# Mutating a minibinder against the flagellar assembly factor FliW

The binder covers an exposed β-strand edge on FliW, a flagellar assembly factor from Chlorobiaceae, together with the hydrophobic and charged side chains on either side of it.

Target sequence: MTKKAKTSGSGIGFSLQTISLDQFAVFEEDYKAEEKTRFDVALTFGINAEHKMFRVSSRIAFGQQKRPFLLIEGSSEFVIEHEAWESFILDDSASIVFPHGFVAHLAALTIGSIRGMLYVKTQNTQFNQFLIPTINVAEMVEKDVRFDMKKGDVLS

Starting minibinder, 63 residues: MIEIIDFKKKKGKGISWVEANIVDKKNGWYYNILVKSRDEDASLEFLLEQLKEVLEDIEERSQ

This is the structural model for those sequences.
Amino acid sequence: MTKKAKTSGSGIGFSLQTISLDQFAVFEEDYKAEEKTRFDVALTFGINAEHKMFRVSSRIAFGQQKRPFLLIEGSSEFVIEHEAWESFILDDSASIVFPHGFVAHLAALTIGSIRGMLYVKTQNTQFNQFLIPTINVAEMVEKDVRFDMKKGDVLS
Amino acid sequence: MIEIIDFKKKKGKGISWVEANIVDKKNGWYYNILVKSRDEDASLEFLLEQLKEVLEDIEERSQ
């Protein structure tokens, strides 16, 4: 029996393959309730052309001093349909460009997954109060994301 | 092996960030990394430490 027939007829074709929790840490000695908490985000976008995969990872930290007191990193891996993948390849065949809206969408899905992971991992602790806020991912990913695969050879 | 292809530091109003592009030739992965801080006083050193943590995770995954 075939699975997951596409029915809408529009949009960029991709499917979520994997979600992972890559890191989780709490440093209780670095947290003081009376101090202001900073929120930091790192986004990592990865591609593998052989498998037409797009990976989004995010490292999210809550801190008050130089070192965070609460840290979580998670990832999502997506397989992109052949036609969509081919549509992103530039004429030089060595570069591929992903529209910023598409990338931002995948990043939002990934951060949402991490938000759920954080909630579960901090249950029954004082750190359950720390929720990853809505992040304007469009502001973080303002430009199309380009990968120049031949450039890696030149730098080696 | 993880190799850095290029690196850029940028500043905006009250926000500092760094961007790095790297390649894991062994496994065929190319990465674009964005590190942002909403602390307008965040130093380059702080941003680079955060970048280092991300790179270490990628390298560990590459092993």

All structures and effects described here are computed predictions, plausible but untested by experiment.

The binder's third strand pairs with that edge, with backbone hydrogen bonds from its Y30, N32, L34 and K36 to target I47, F45, L43 and V41, respectively. Its helix lies across a charged patch formed by target D22, R55, R59 and E73. Each mutant is built on the best design so far, initially this one, and only improvements are carried forward.

## N27K/I58L

N27K/I58L makes no appreciable difference to predicted binding. Binder loop residue 27 hydrogen-bonds to target N48 through its backbone, which lysine does just as asparagine did. On the binder's helix, isoleucine and leucine at 58 both only graze target T44.

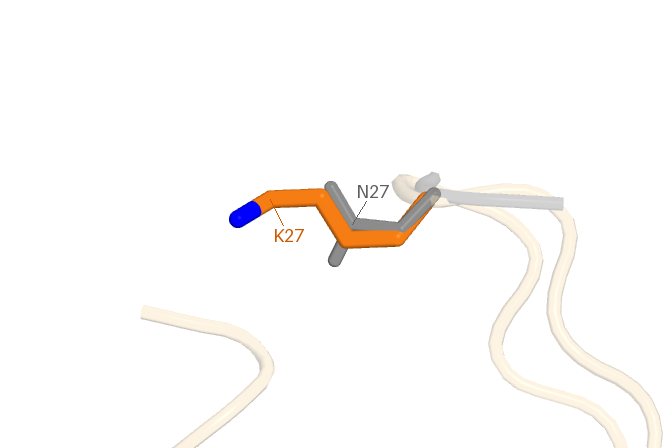
N27K, with the old side chain gray and the new one orange; target residues, otherwise blue, are too distant to be drawn. These views use one predicted model apiece and draw its polar contacts as dashes; the discussion ignores those that don't recur across predictions.

## Y31N/R61D

Incorporating Y31N/R61D is expected to reduce affinity sharply, and the binder can no longer be placed reliably. Its third-strand Y31 had rested on target T44 and G46 and hydrogen-bonded to R55, while its helical R61 formed a salt bridge with target D22. Asparagine gives up the ring, and aspartate would face another acid. Either could be responsible.

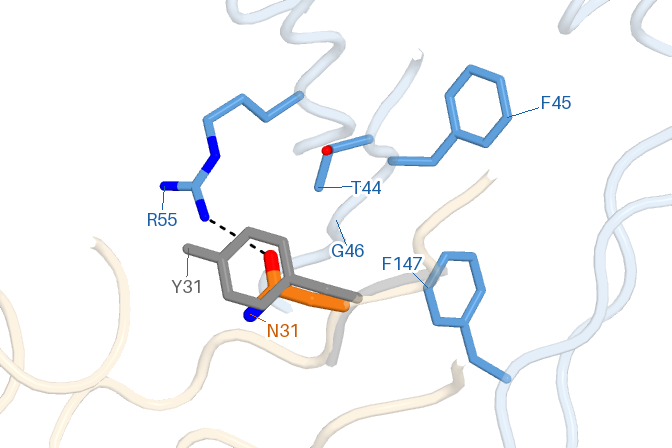
Y31N beside target T44, F45, G46, R55 and F147.

## E3L/S37N

Against FliW, the E3L/S37N mutant is predicted to perform worse than the starting design. Binder position 3 has no lasting contact in either form. At the end of the third strand, N37 gains a hydrogen bond to target D40, but contacts shift elsewhere, and binder Q50 loses its bond to target R59. These exchanges do not clearly explain the decline.

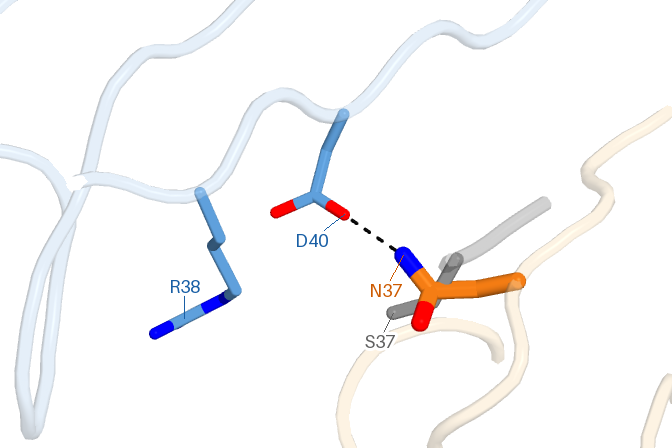
S37N with target R38 and D40.

## N21D/Q50L

Modelled binding by the N21D/Q50L mutant resembles that of the starting design. Binder residue 21, on the second strand, makes no steady contact either way. On the helix, L50 trades the hydrogen bond to target R59 for packing against target D40, which suggests that this bond is replaceable.

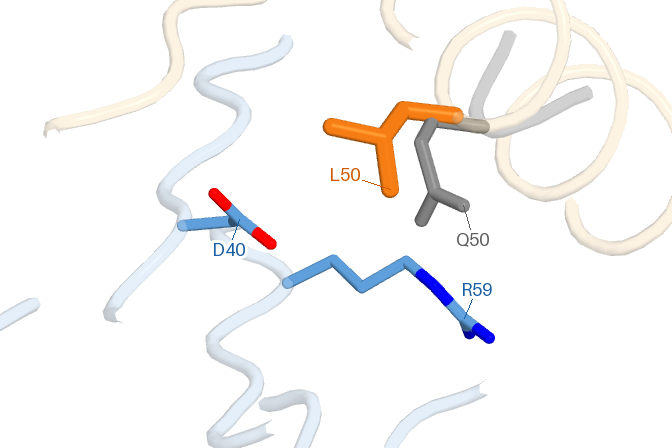
Q50L with target D40 and R59.

## F46Q

F46Q leaves predicted binding about where it was. The phenylalanine, on the binder's helix, only brushes target D40 and K66, and glutamine finds no regular partner. The ring apparently contributes little in this design.

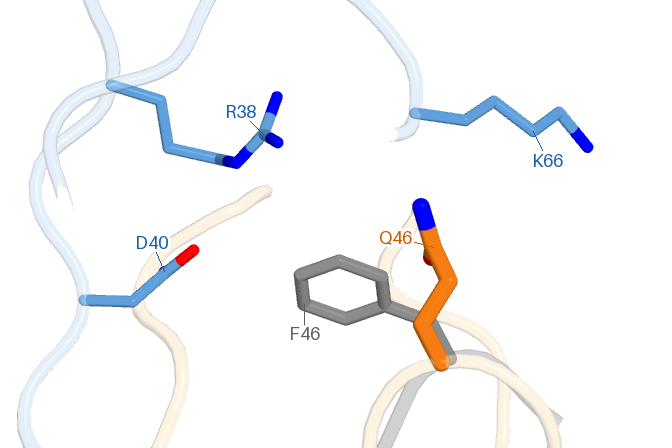
F46Q near target R38, D40 and K66.

## V35L

Introducing V35L is not expected to alter affinity. The longer side chain on the binder's third strand settles against target A42, which valine scarcely reached, and binder E53 gains a salt bridge with target R59. Added contacts do not necessarily add up to a better design.

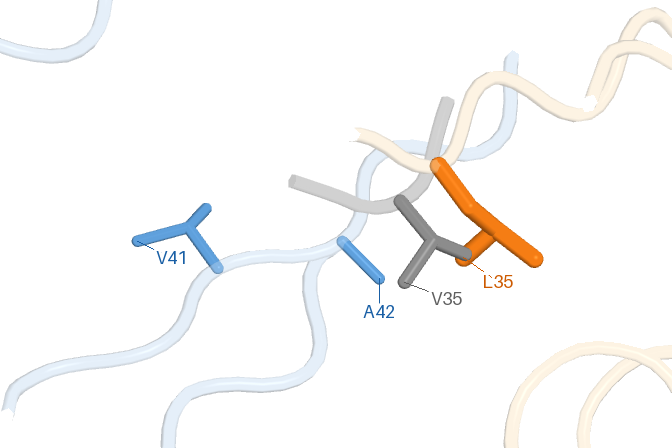
V35L with target V41 and A42.

## I5L/E53L

The I5L/E53L mutant is predicted to perform on par with the starting design. On the binder's first strand, L5 gives up packing against target K151 and only skims D148. On the helix, L53 lies against target R59 as glutamate did, so a negative charge seems unnecessary there.

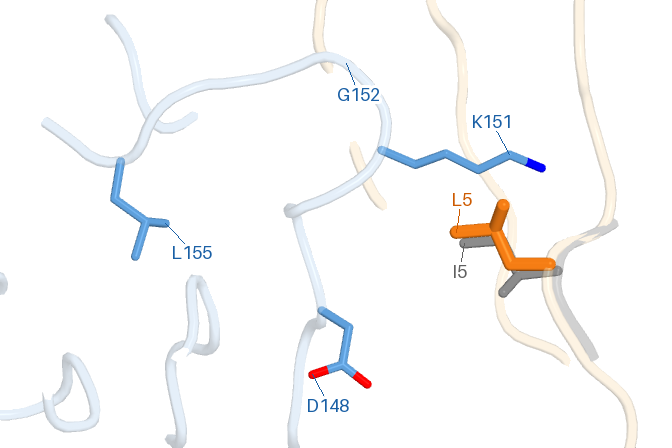
I5L near target D148, K151, G152 and L155.

## A42R

Computed binding by the A42R mutant surpasses that of the starting design. The alanine, in the loop before the binder's helix, had no stable contact. Arginine reaches target D40 to form a salt bridge and packs against target R38 despite their like charges. The new ion pair probably outweighs that repulsion, perhaps helped by another that appears between binder K36 and target E142. A42R is carried forward.

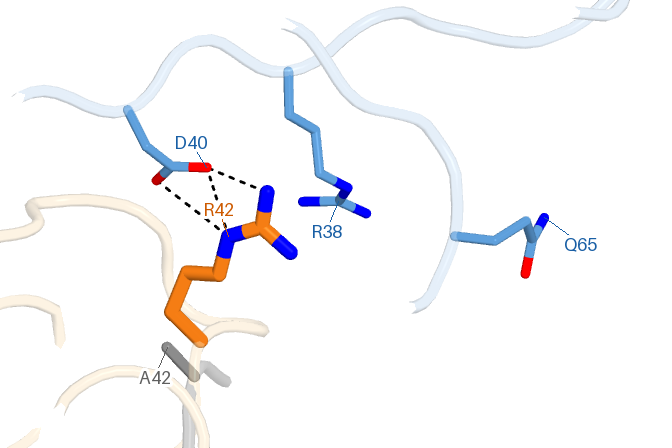
A42R with target R38, D40 and Q65.

## D41M/R42H

D41M/R42H weakens predicted binding relative to the A42R design. Histidine, shorter and mostly neutral, hydrogen-bonds to target D40 but loses the salt bridge and the packing against target R38. Next door in the binder's loop, M41 loses aspartate's glancing contact with that arginine. The missing salt bridge is the likelier cause, although the two mutations are not separated.

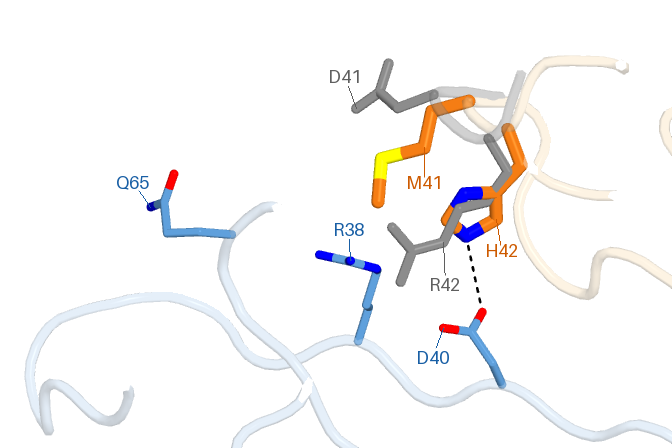
R42H and D41M with target R38, D40 and Q65.

## I33S/I58H

Incorporating I33S/I58H is predicted to cost a great deal of affinity, leaving no dependable model of the complex. Binder I33, in the middle of the pairing strand, had packed against target T44, which binder I58 also lightly touched. Polar replacements may disrupt this hydrophobic patch or the binder's own fold, and serine favors a strand less than isoleucine does.

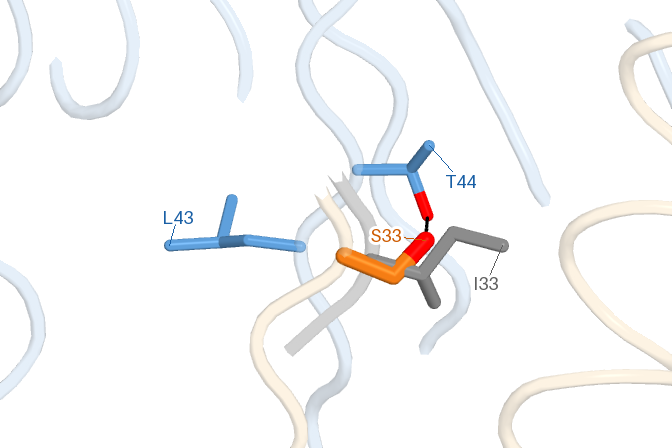
I33S with target L43 and T44.

## N21G

In the predictions, the N21G mutant performs worse than the best design so far. Binder N21 makes only marginal contact with target R146, and glycine has no steady partner, so the contacts explain little. Since aspartate was tolerated here alongside Q50L, glycine's flexibility may be destabilizing the binder's second strand.

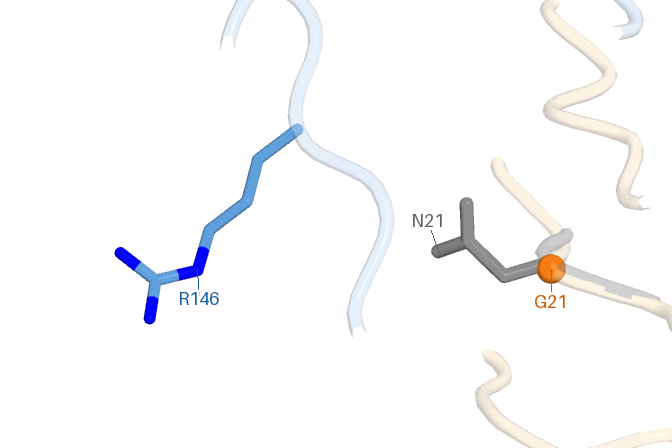
N21G with target R146.

## Y31K

Predicted binding by the Y31K mutant trails far behind the best design so far, and no reliable bound arrangement emerges. This time the loss belongs to binder position 31 alone. Lysine has no flat ring to lay over target T44 and G46, and it would bring positive charge toward target R55, tyrosine's hydrogen-bond partner. Losing the ring could also account for the Y31N/R61D result.

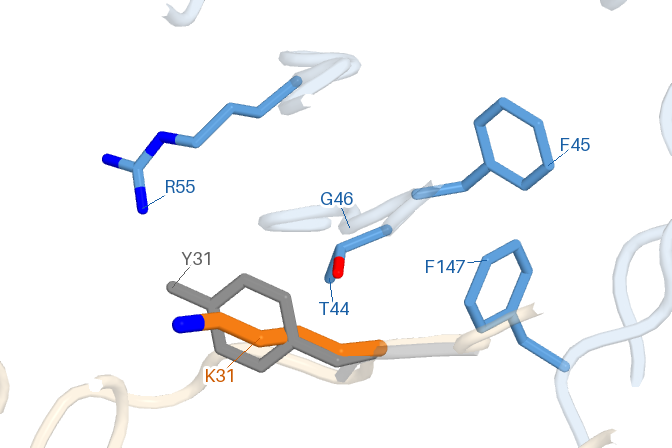
Y31K beside target T44, F45, G46, R55 and F147.

## K8Q/Y30H

K8Q/Y30H makes the binder's modelled grip on FliW weaker. On the first strand, Q8 removes a positive charge near target K143, which should be harmless. On the third, H30 keeps the backbone pairing with target I47 and still contacts F147 and M149. A smaller, more polar ring may suit those hydrophobic partners less, though the cause is uncertain, as binder K36 also loses its salt bridge with target E142.

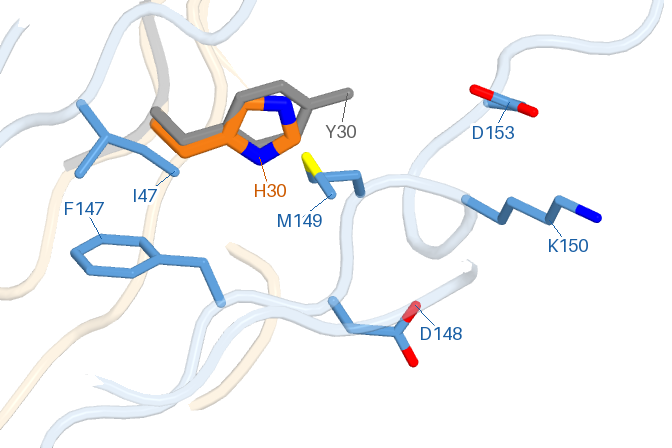
Y30H among target I47, F147, D148, M149, K150 and D153.

## R38L/D57S

Incorporating R38L/D57S is expected to boost affinity. The binder's loop residue R38 had formed a salt bridge with target E139. Leucine instead nestles against target F39, V41 and I135, and its backbone hydrogen-bonds to that of F39, extending the strand pairing. On the helix, S57 replaces a like-charge encounter with target E73 by a hydrogen bond. Both changes make chemical sense, but neither is tested alone. They are carried forward with A42R.

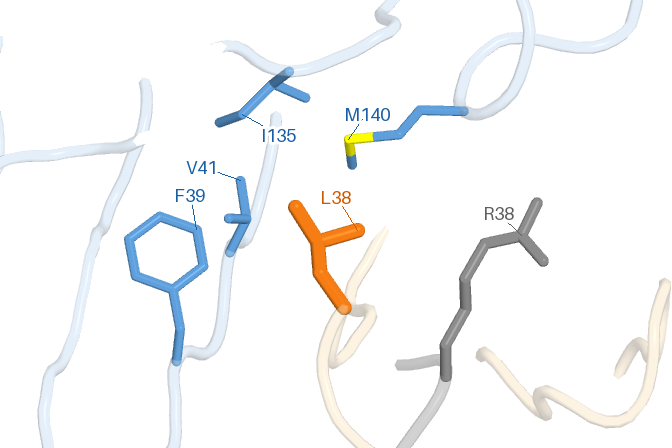
R38L, with the old binder laid onto the new pose, beside target F39, V41, I135 and M140.

## R42E

Against FliW, the R42E mutant is predicted to fare worse than the best design so far. Reversing this loop charge moves the salt bridge from target D40 to target R38. Nearby, binder L38 loses its packing with target I135, and binder D39 and E40 lose theirs with target F39 and R38. Taken with alanine and histidine at this position, that suggests an ion pair with target D40 seats the loop best.

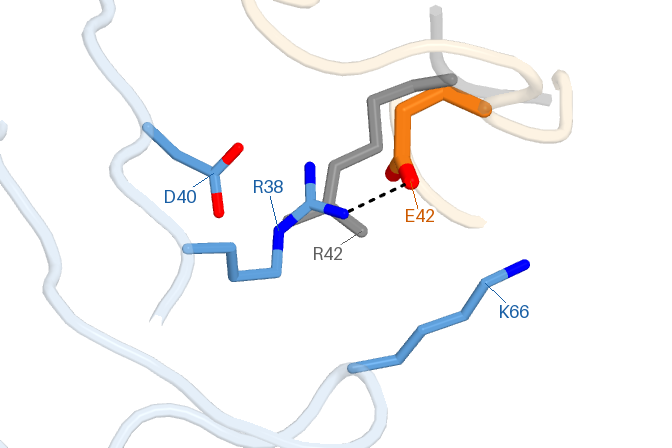
R42E with target R38, D40 and K66.

## Y31M/K36M

Computed binding by the Y31M/K36M mutant falls short of the best design so far. On the third strand, M36 preserves the backbone bond to target V41 and the packing against M140. Binder M31 still covers target T44 and G46, perhaps explaining why the loss is milder than with asparagine or lysine, but the hydrogen bond to target R55 is gone. That is a plausible cause, although K36M may contribute.

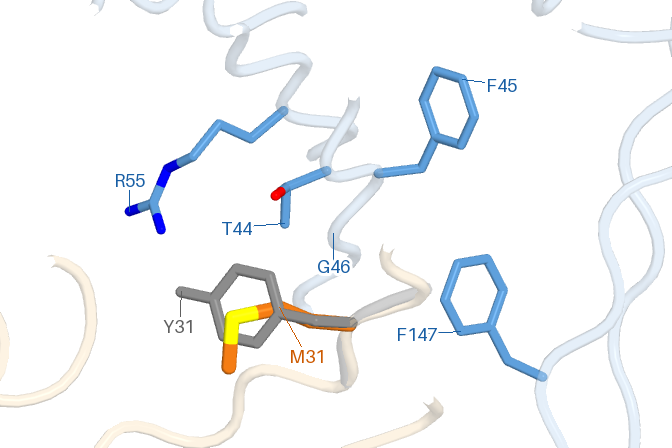
Y31M beside target T44, F45, G46, R55 and F147.

## R38L/A42R/D57S and what FliW wants from a binder

The best design overall carries R38L/A42R/D57S. It is predicted to bind far better than the starting design, with a confidently modelled interface.

Final sequence: MIEIIDFKKKKGKGISWVEANIVDKKNGWYYNILVKSLDEDRSLEFLLEQLKEVLESIEERSQ

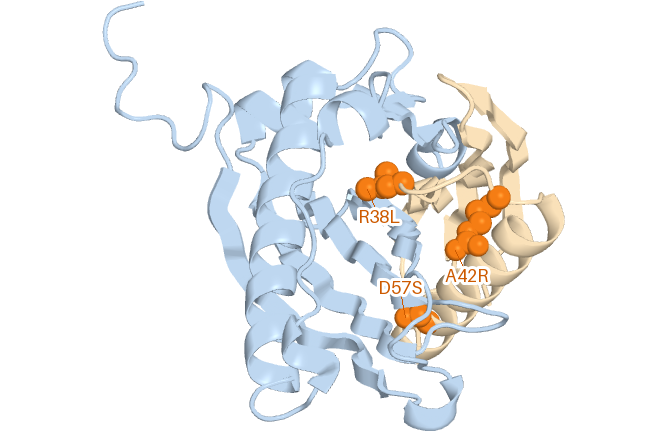
The final complex, with FliW pale blue, the binder pale orange and the side chains of R38L/A42R/D57S as orange spheres.

The predictions favor a binder strand paired along target V41 to I47 and extended toward F39. Its side chains should cover the flanking surface: binder W29 over target G46 to N48, Y30 against target F147 and M149, and hydrophobic I33 and L34 on target T44 and V141, respectively. The clearest preference is for tyrosine at binder 31, which combines flat packing with a hydrogen bond to target R55.

Beyond the strand, they favor arginine at binder 42 to pair with target D40. They also favor the combination of leucine at 38, against target F39, V41 and I135, with a small, neutral hydrogen-bonding residue at 57, facing target E73. Binder positions 5, 27, 35, 46, 50 and 53 tolerate the substitutions tried.

The changes to avoid in the binder are loss of the tyrosine at 31, an acid at 42, glycine at 21, and polar residues at 33 and 58 together.